Researcher: The target is a DUF1573 domain-containing protein from Peterkaempfera: MQGRGNAVKDVELSGVPEDTAHGHPAATVKITNHTDRSASYAVQVDFEDSSGKTVETTVTALRNLGPGQTATLLTFGEKPAAAPTTPKIAKAQRD

The starting design is a 63-residue minibinder: SEAEELLIRAIIYANKGGFEKAFKVVKEIREKFPDAYSKEELDQLEDNFEFAREIYEEMKAEQ

The predicted pose of the binder on its target:
């Protein structure tokens, strides 16, 4: 979408408990709207293996997050990993 | 729980652009596990999926 700004500083990734993730690569995506206007967000989270290679790419989106508000979203990879993966913010955009 | 496994499946479908399948899974959650998640939580999840679909279609139109 044209006009979107880089929003990486608004986004924090954290882990998901294994019991909740059911063996999937998983990340909690915490989005905080630091602006004084409602904003919509799109966040690409890549899961990387231990060598830094992207195993899976996911995109999560949230419409109309209010000013100063925080939302928490979950993203999951499809393949259960034989070894741990690391979620990484590949791209984050705010309108 | 079965409801959690369905939720994960819906999110995985949406993350890969399979939005129609994601909506069907959310419908299954509403029907089979009406007490597992609030209406508001599932409505918000579906709105997130709709917005993701709009973004996905916009990106494809630019190719």
């Amino acid at each position: 979408m044209q006009g979107r700004g880089n929003a990486v500083k608004d986004v924090e990734l954290s882990g998901v408990p294994e019991d909740t993730a059911h063996g999937h690569p998983a990340a909690t995506v915490k989005i905080t709207n630091h602006t004084d206007r409602s904003a919509s967000y799109a966040v690409q989270v890549d899961f990387e293996d231990s060598s830094g290679k992207t195993v899976e790419t996911t995109v999560t989106a949230l419409r109309n997050l209010g000013p100063g508000q925080t939302a928490t979203l979950l993203t999951f990879g499809e393949k259960p990993a034989a070894a741990p993966t690391t979620p990484k913010i590949a791209k984050a955009q705010r309108d | 729980s079965e409801a959690e496994e369905l939720l994960i499946r819906a999110i995985i479908y949406a993350n890969k652009g399979g939005f129609e399948k994601a909506f069907k899974v959310v419908k299954e959650i509403r029907e089979k596990f009406p007490d597992a998640y609030s209406k508001e939580e599932l409505d918000q999840l579906e709105d997130n999926f709709e917005f993701a679909r709009e973004i996905y279609e916009e990106m494809k139109a630019e190719q």

How does it sit?

Modeller: All structures and outcomes here come from computation, with no experimental test. Binder helix 1 lays I8, I11 and I12 against target F76, while helix 3 covers target A61, L62 and R63. Each round mutates the parent, the best design so far.

Researcher: What about I12Y/N48Q? I12 rests on target H24, F76, G77 and E78, and N48 on target A61 and L62.

Modeller: The pair is predicted to be very damaging. No reliable pose emerges; the larger side chains may crowd either site.

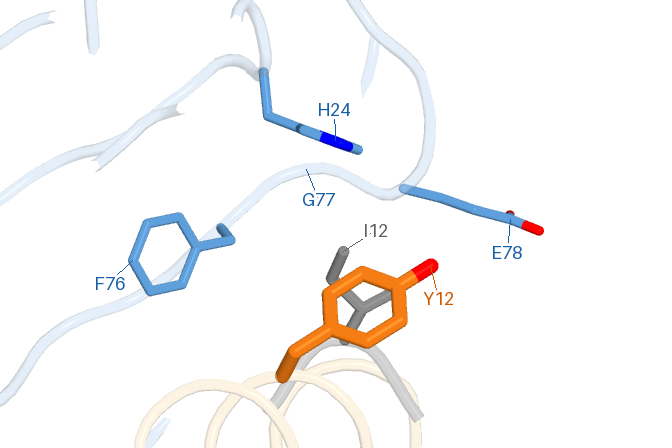
I12Y, with the old side chain gray, the new one orange, and target H24, F76, G77 and E78 blue. In every panel, a dashed line is a polar contact in that particular model; the text counts only contacts that most of the models share.

Researcher: And I12E alone, at that F76 patch?

Modeller: It is expected to reduce affinity sharply. The binder has no dependable placement, plausibly because a carboxylate resists burial and repels target E78.

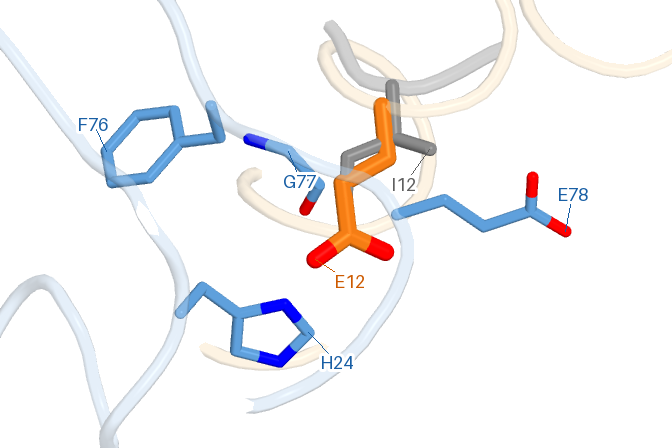
I12E beside target F76 and E78.

Researcher: N48V/F51N? Both old residues touch target A61 and L62; F51 also meets target S40 and R63.

Modeller: That comes out behind in the prediction. V48 reaches target L73 and N51 keeps only target R63, so losing the ring may contribute.

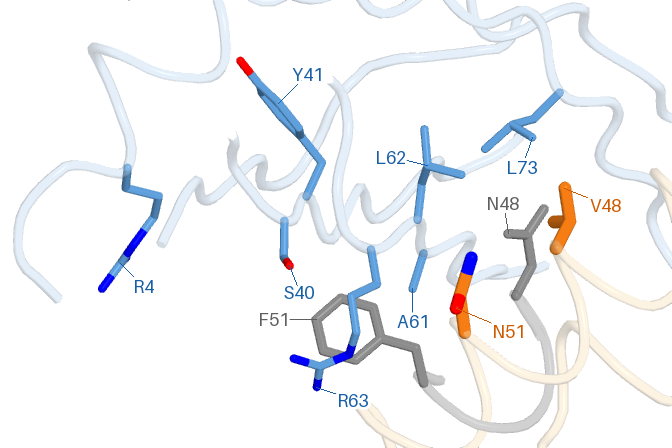
N48V/F51N with target A61, L62, R63 and L73.

Researcher: E5K/E50D? E5 leans on target H22, and E50 grazes target R63.

Modeller: Predicted affinity is essentially unchanged. K5 stays on target H22, and D50 forms a salt bridge with target R63, perhaps too exposed to matter.

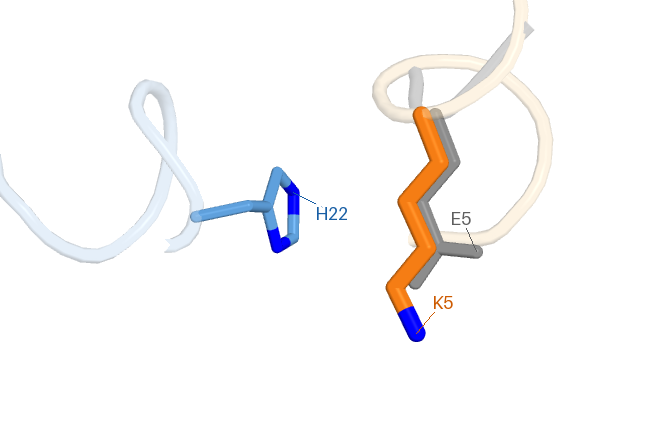
E5K beside target H22.

Researcher: E5R/I8Q? Both touch target H22, and I8 also target A21, H24 and F76.

Modeller: The pair is predicted to be tolerated. Both retain target H22, and Q8 keeps target F76 while hydrogen-bonding to the target A21 backbone, possibly offsetting lost packing.

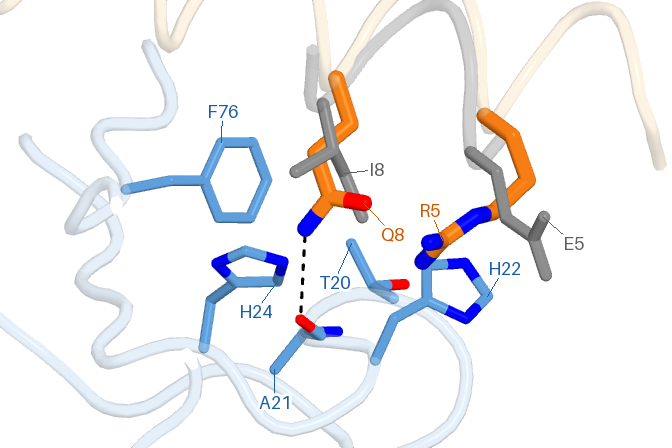
E5R/I8Q with target A21, H22 and F76.

Researcher: A52P/E54L? A52 brushes target A61, and E54 pairs with target R63.

Modeller: This is expected to reduce affinity. The pose is uncertain; proline may distort helix 3, and leucine cannot make the salt bridge.

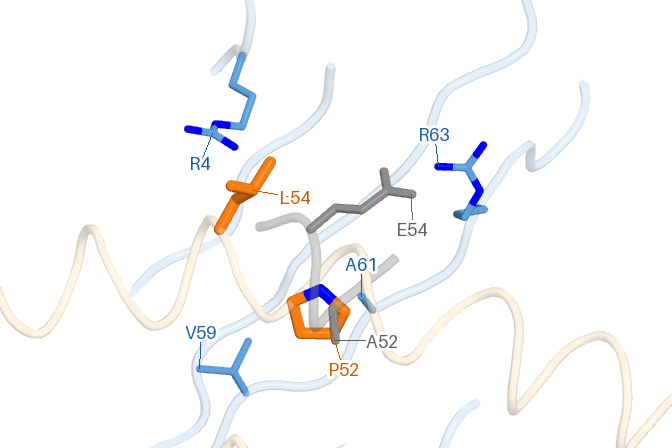
A52P/E54L near target A61 and R63.

Researcher: E5Y alone, at the target H22 contact?

Modeller: It comes out level in the prediction. Tyrosine also rests on that histidine, suggesting an undemanding site.

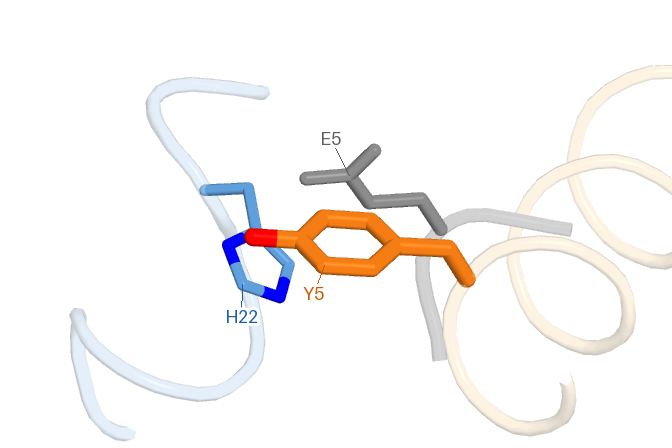
E5Y beside target H22.

Researcher: I8Y/D47I? I8 sits by target H22 and F76; D47 salt-bridges target R63.

Modeller: The prediction puts this behind the parent. Y8 meets target T20, L74 and F76, and helix 1 loses contacts with target H22. I47 touches target R63 without charge pairing. Either mutation could be responsible.

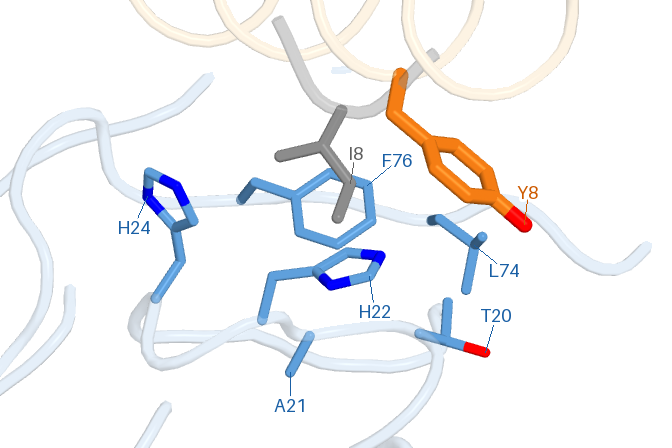
I8Y with target T20, H22, L74 and F76.

Researcher: E5A/F51Y? E5 contacts target H22, and F51 target S40 and A61 through R63.

Modeller: Little change in affinity is expected. A5 scarcely reaches the histidine, while Y51 keeps the same partners, probably because the ring is preserved.

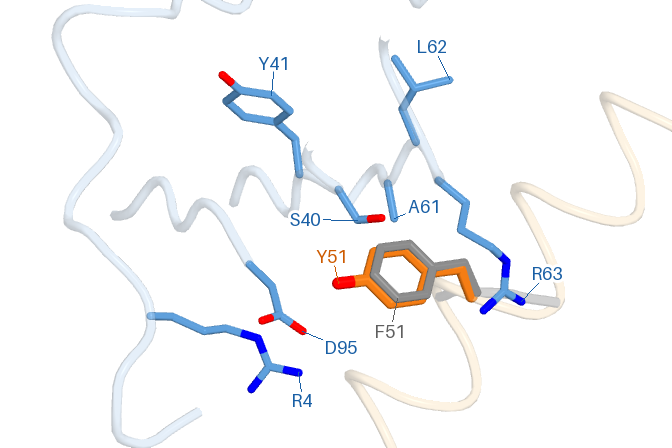
F51Y with target S40, A61, L62 and R63.

Researcher: N48W/E58V? N48 lies on target A61 and L62; E58 hydrogen-bonds to the target M1 backbone.

Modeller: It falls far behind in the prediction. No convincing pose remains. Tryptophan may be too bulky, though its effect isn't isolated.

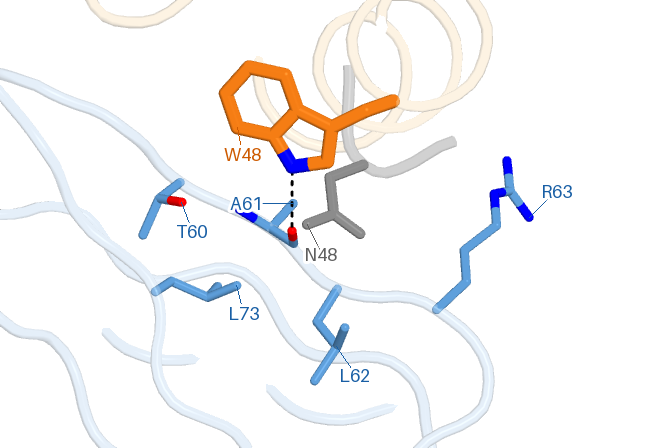
N48W near target A61, L62 and L73.

Researcher: M59F? Binder M59 has no consistent target contact.

Modeller: This is expected to enhance affinity, and it becomes the parent. F59 nestles against target A42, V43, Q44, V59, K91 and Q93, with a backbone hydrogen bond to that lysine. Binder N15 and Y56 also engage target V59. The rigid ring probably fills unused strand surface.

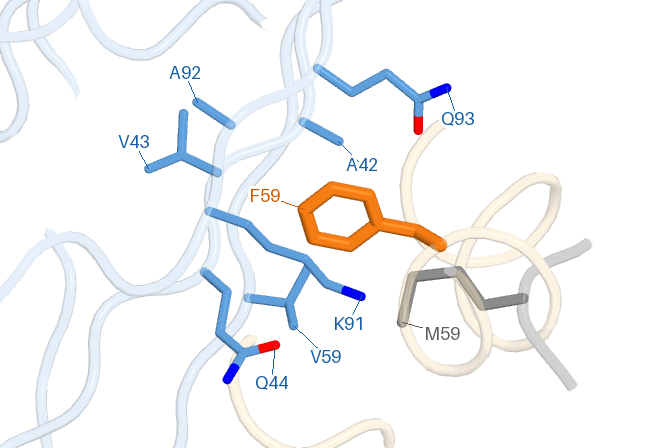
M59F, with the old binder overlaid on the new pose, near target A42, Q44, V59 and K91.

Researcher: E58A? In this parent, E58 salt-bridges target R4.

Modeller: The mutation is predicted to be damaging. Alanine makes no lasting contact, and binder N15 loses its hydrogen bonds to target V59. The charge pair may steady the pose.

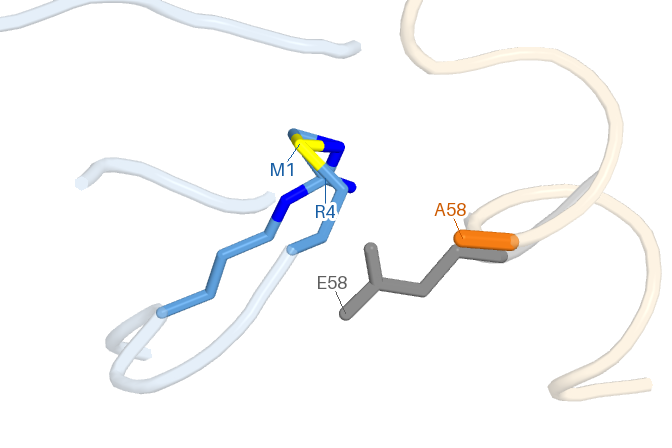
E58A with target M1 and R4.

Researcher: I8D/Q44Y? I8 touches target H22, H24 and F76; binder Q44 skims target L62.

Modeller: A large drop in affinity is expected. Y44 settles on target L62, but D8 disengages. A short, charged side chain likely suits the aromatic patch poorly, though both mutations may contribute.

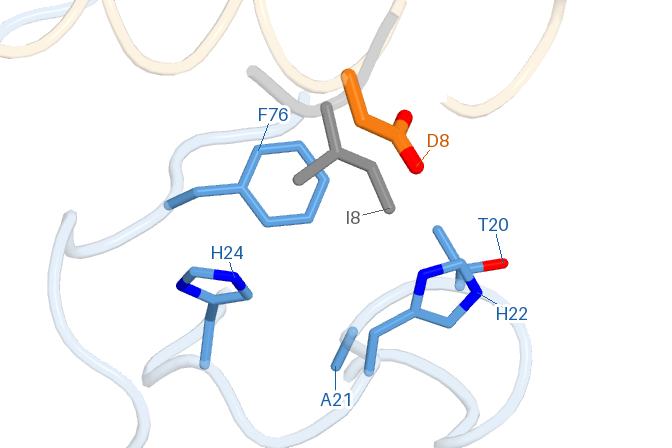
I8D with target H22, H24 and F76.

Researcher: N48Y/Y56R? N48 now only grazes target A61 through R63 and L73; Y56 rests on target V59.

Modeller: This is predicted to be severely damaging. Y48 hydrogen-bonds to target T60 and R56 keeps target V59, but binder E54 loses its salt bridge. Helix 3 may be displaced.

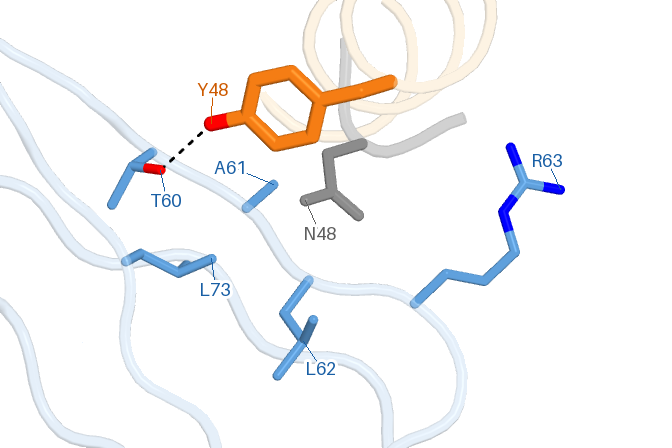
N48Y near target T60, A61 and R63.

Researcher: I11A? I11 contacts target L74 and F76.

Modeller: It is expected to reduce affinity. Alanine reaches only target F76, presumably burying less hydrophobic surface.

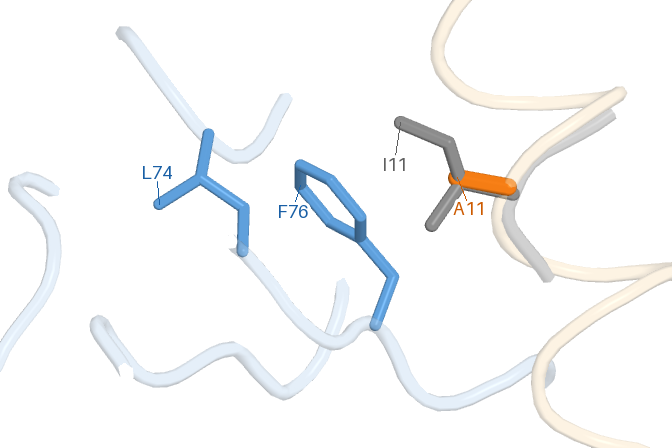
I11A with target L74 and F76.

Researcher: I8R, where isoleucine meets target H22, H24 and F76?

Modeller: Arginine is predicted to be tolerated, without gain. It keeps target H22 and F76 and hydrogen-bonds to the target T20 backbone. Its long stem may stand in for isoleucine.

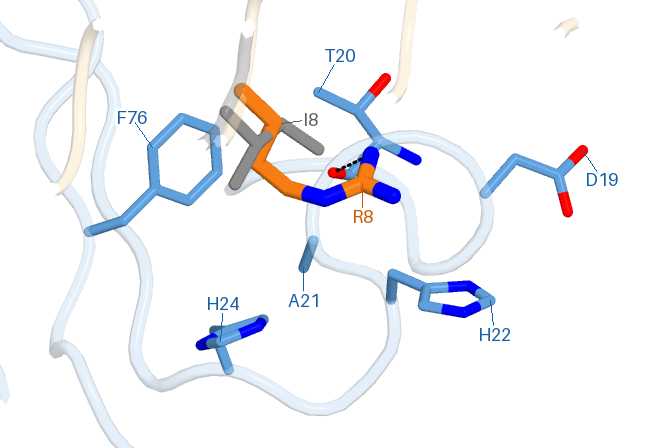
I8R with target T20, H22 and F76.

Researcher: E5L/F51Y? E5 still touches target H22, and F51 target S40 and A61 through R63.

Modeller: The pair comes out ahead in the prediction and joins M59F in the parent. Both positions keep their partners, so the contacts don't explain the gain.

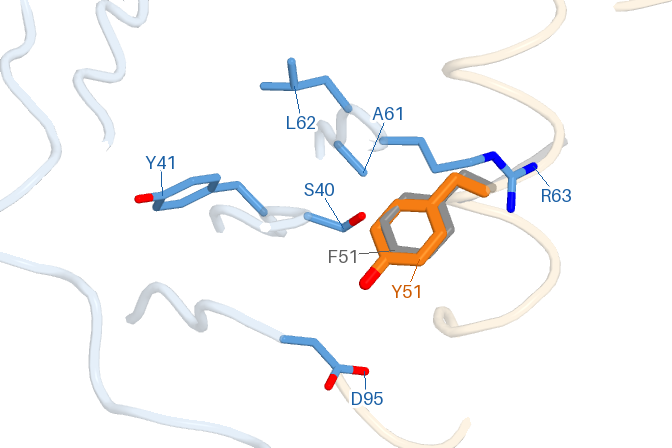
F51Y with target S40, A61, R63 and D95.

Researcher: E4Q/L5T? E4 hardly reaches target D19, T20 and H22; L5 lies on that histidine.

Modeller: The prediction is about even, so the parent stays. Both new residues merely brush target H22, suggesting this edge contributes little.

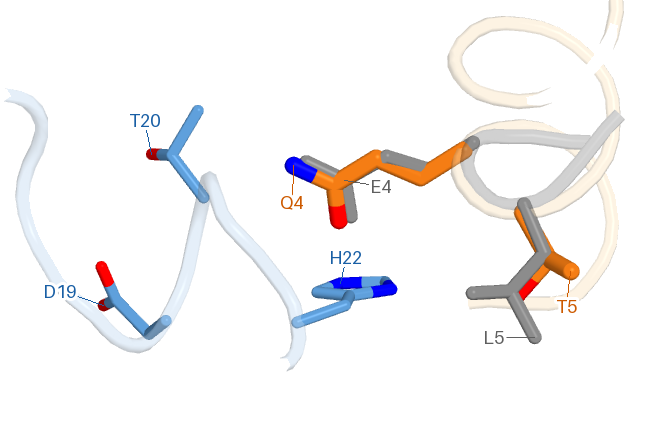
E4Q/L5T near target D19, T20 and H22.

Researcher: D47S/A52G? D47 salt-bridges target R63, and A52 lightly touches target A61.

Modeller: Together they are predicted to be advantageous, and both are kept. S47 and G52 only graze those partners, but binder N48 gains packing on target A61 and a hydrogen bond to the target R63 backbone. Binder Y51 trades target L62 for a hydrogen bond to target D95. Smaller residues may let helix 3 reseat.

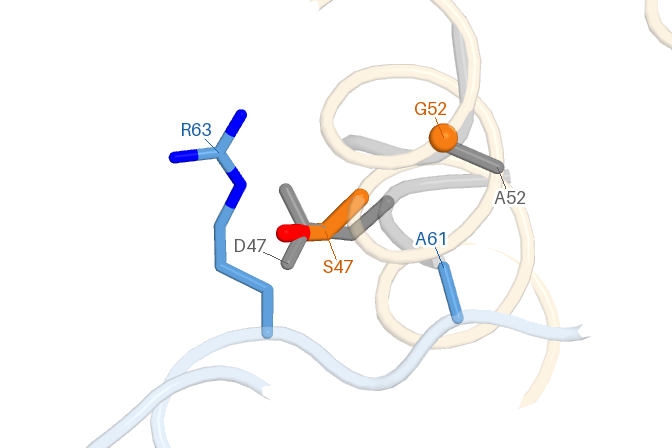
D47S/A52G with target A61 and R63.

Researcher: Which design is best overall?

Modeller: E5L/D47S/F51Y/A52G/M59F, which comes out far ahead of the start in the prediction: SEAELLLIRAIIYANKGGFEKAFKVVKEIREKFPDAYSKEELDQLESNFEYGREIYEEFKAEQ

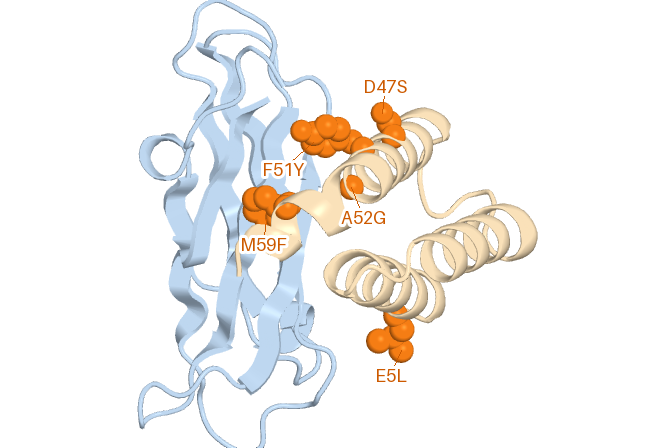
The final complex, with the target pale blue, the binder pale orange and changed side chains as orange spheres.

Researcher: What does this target want from a binder?

Modeller: On helix 1, the predictions favor hydrophobic I11 and I12 against target F76, with binder N15 hydrogen-bonding to the target strands. Position 8 accepts isoleucine, glutamine or arginine, and position 5 is permissive.

On helix 3, they favor aromatic rings at 59, near target V59 and K91, and at 51, near target A61. Binder glutamates 54 and 58 pair with target R63 and R4 respectively, and small residues at 47 and 52 help as a pair.

They disfavor glutamate at binder position 12 and alanine at 11 or 58. Aspartate or tyrosine at 8, tyrosine at 12, proline at 52 and replacing N48 also look risky, though that evidence comes only from paired mutations.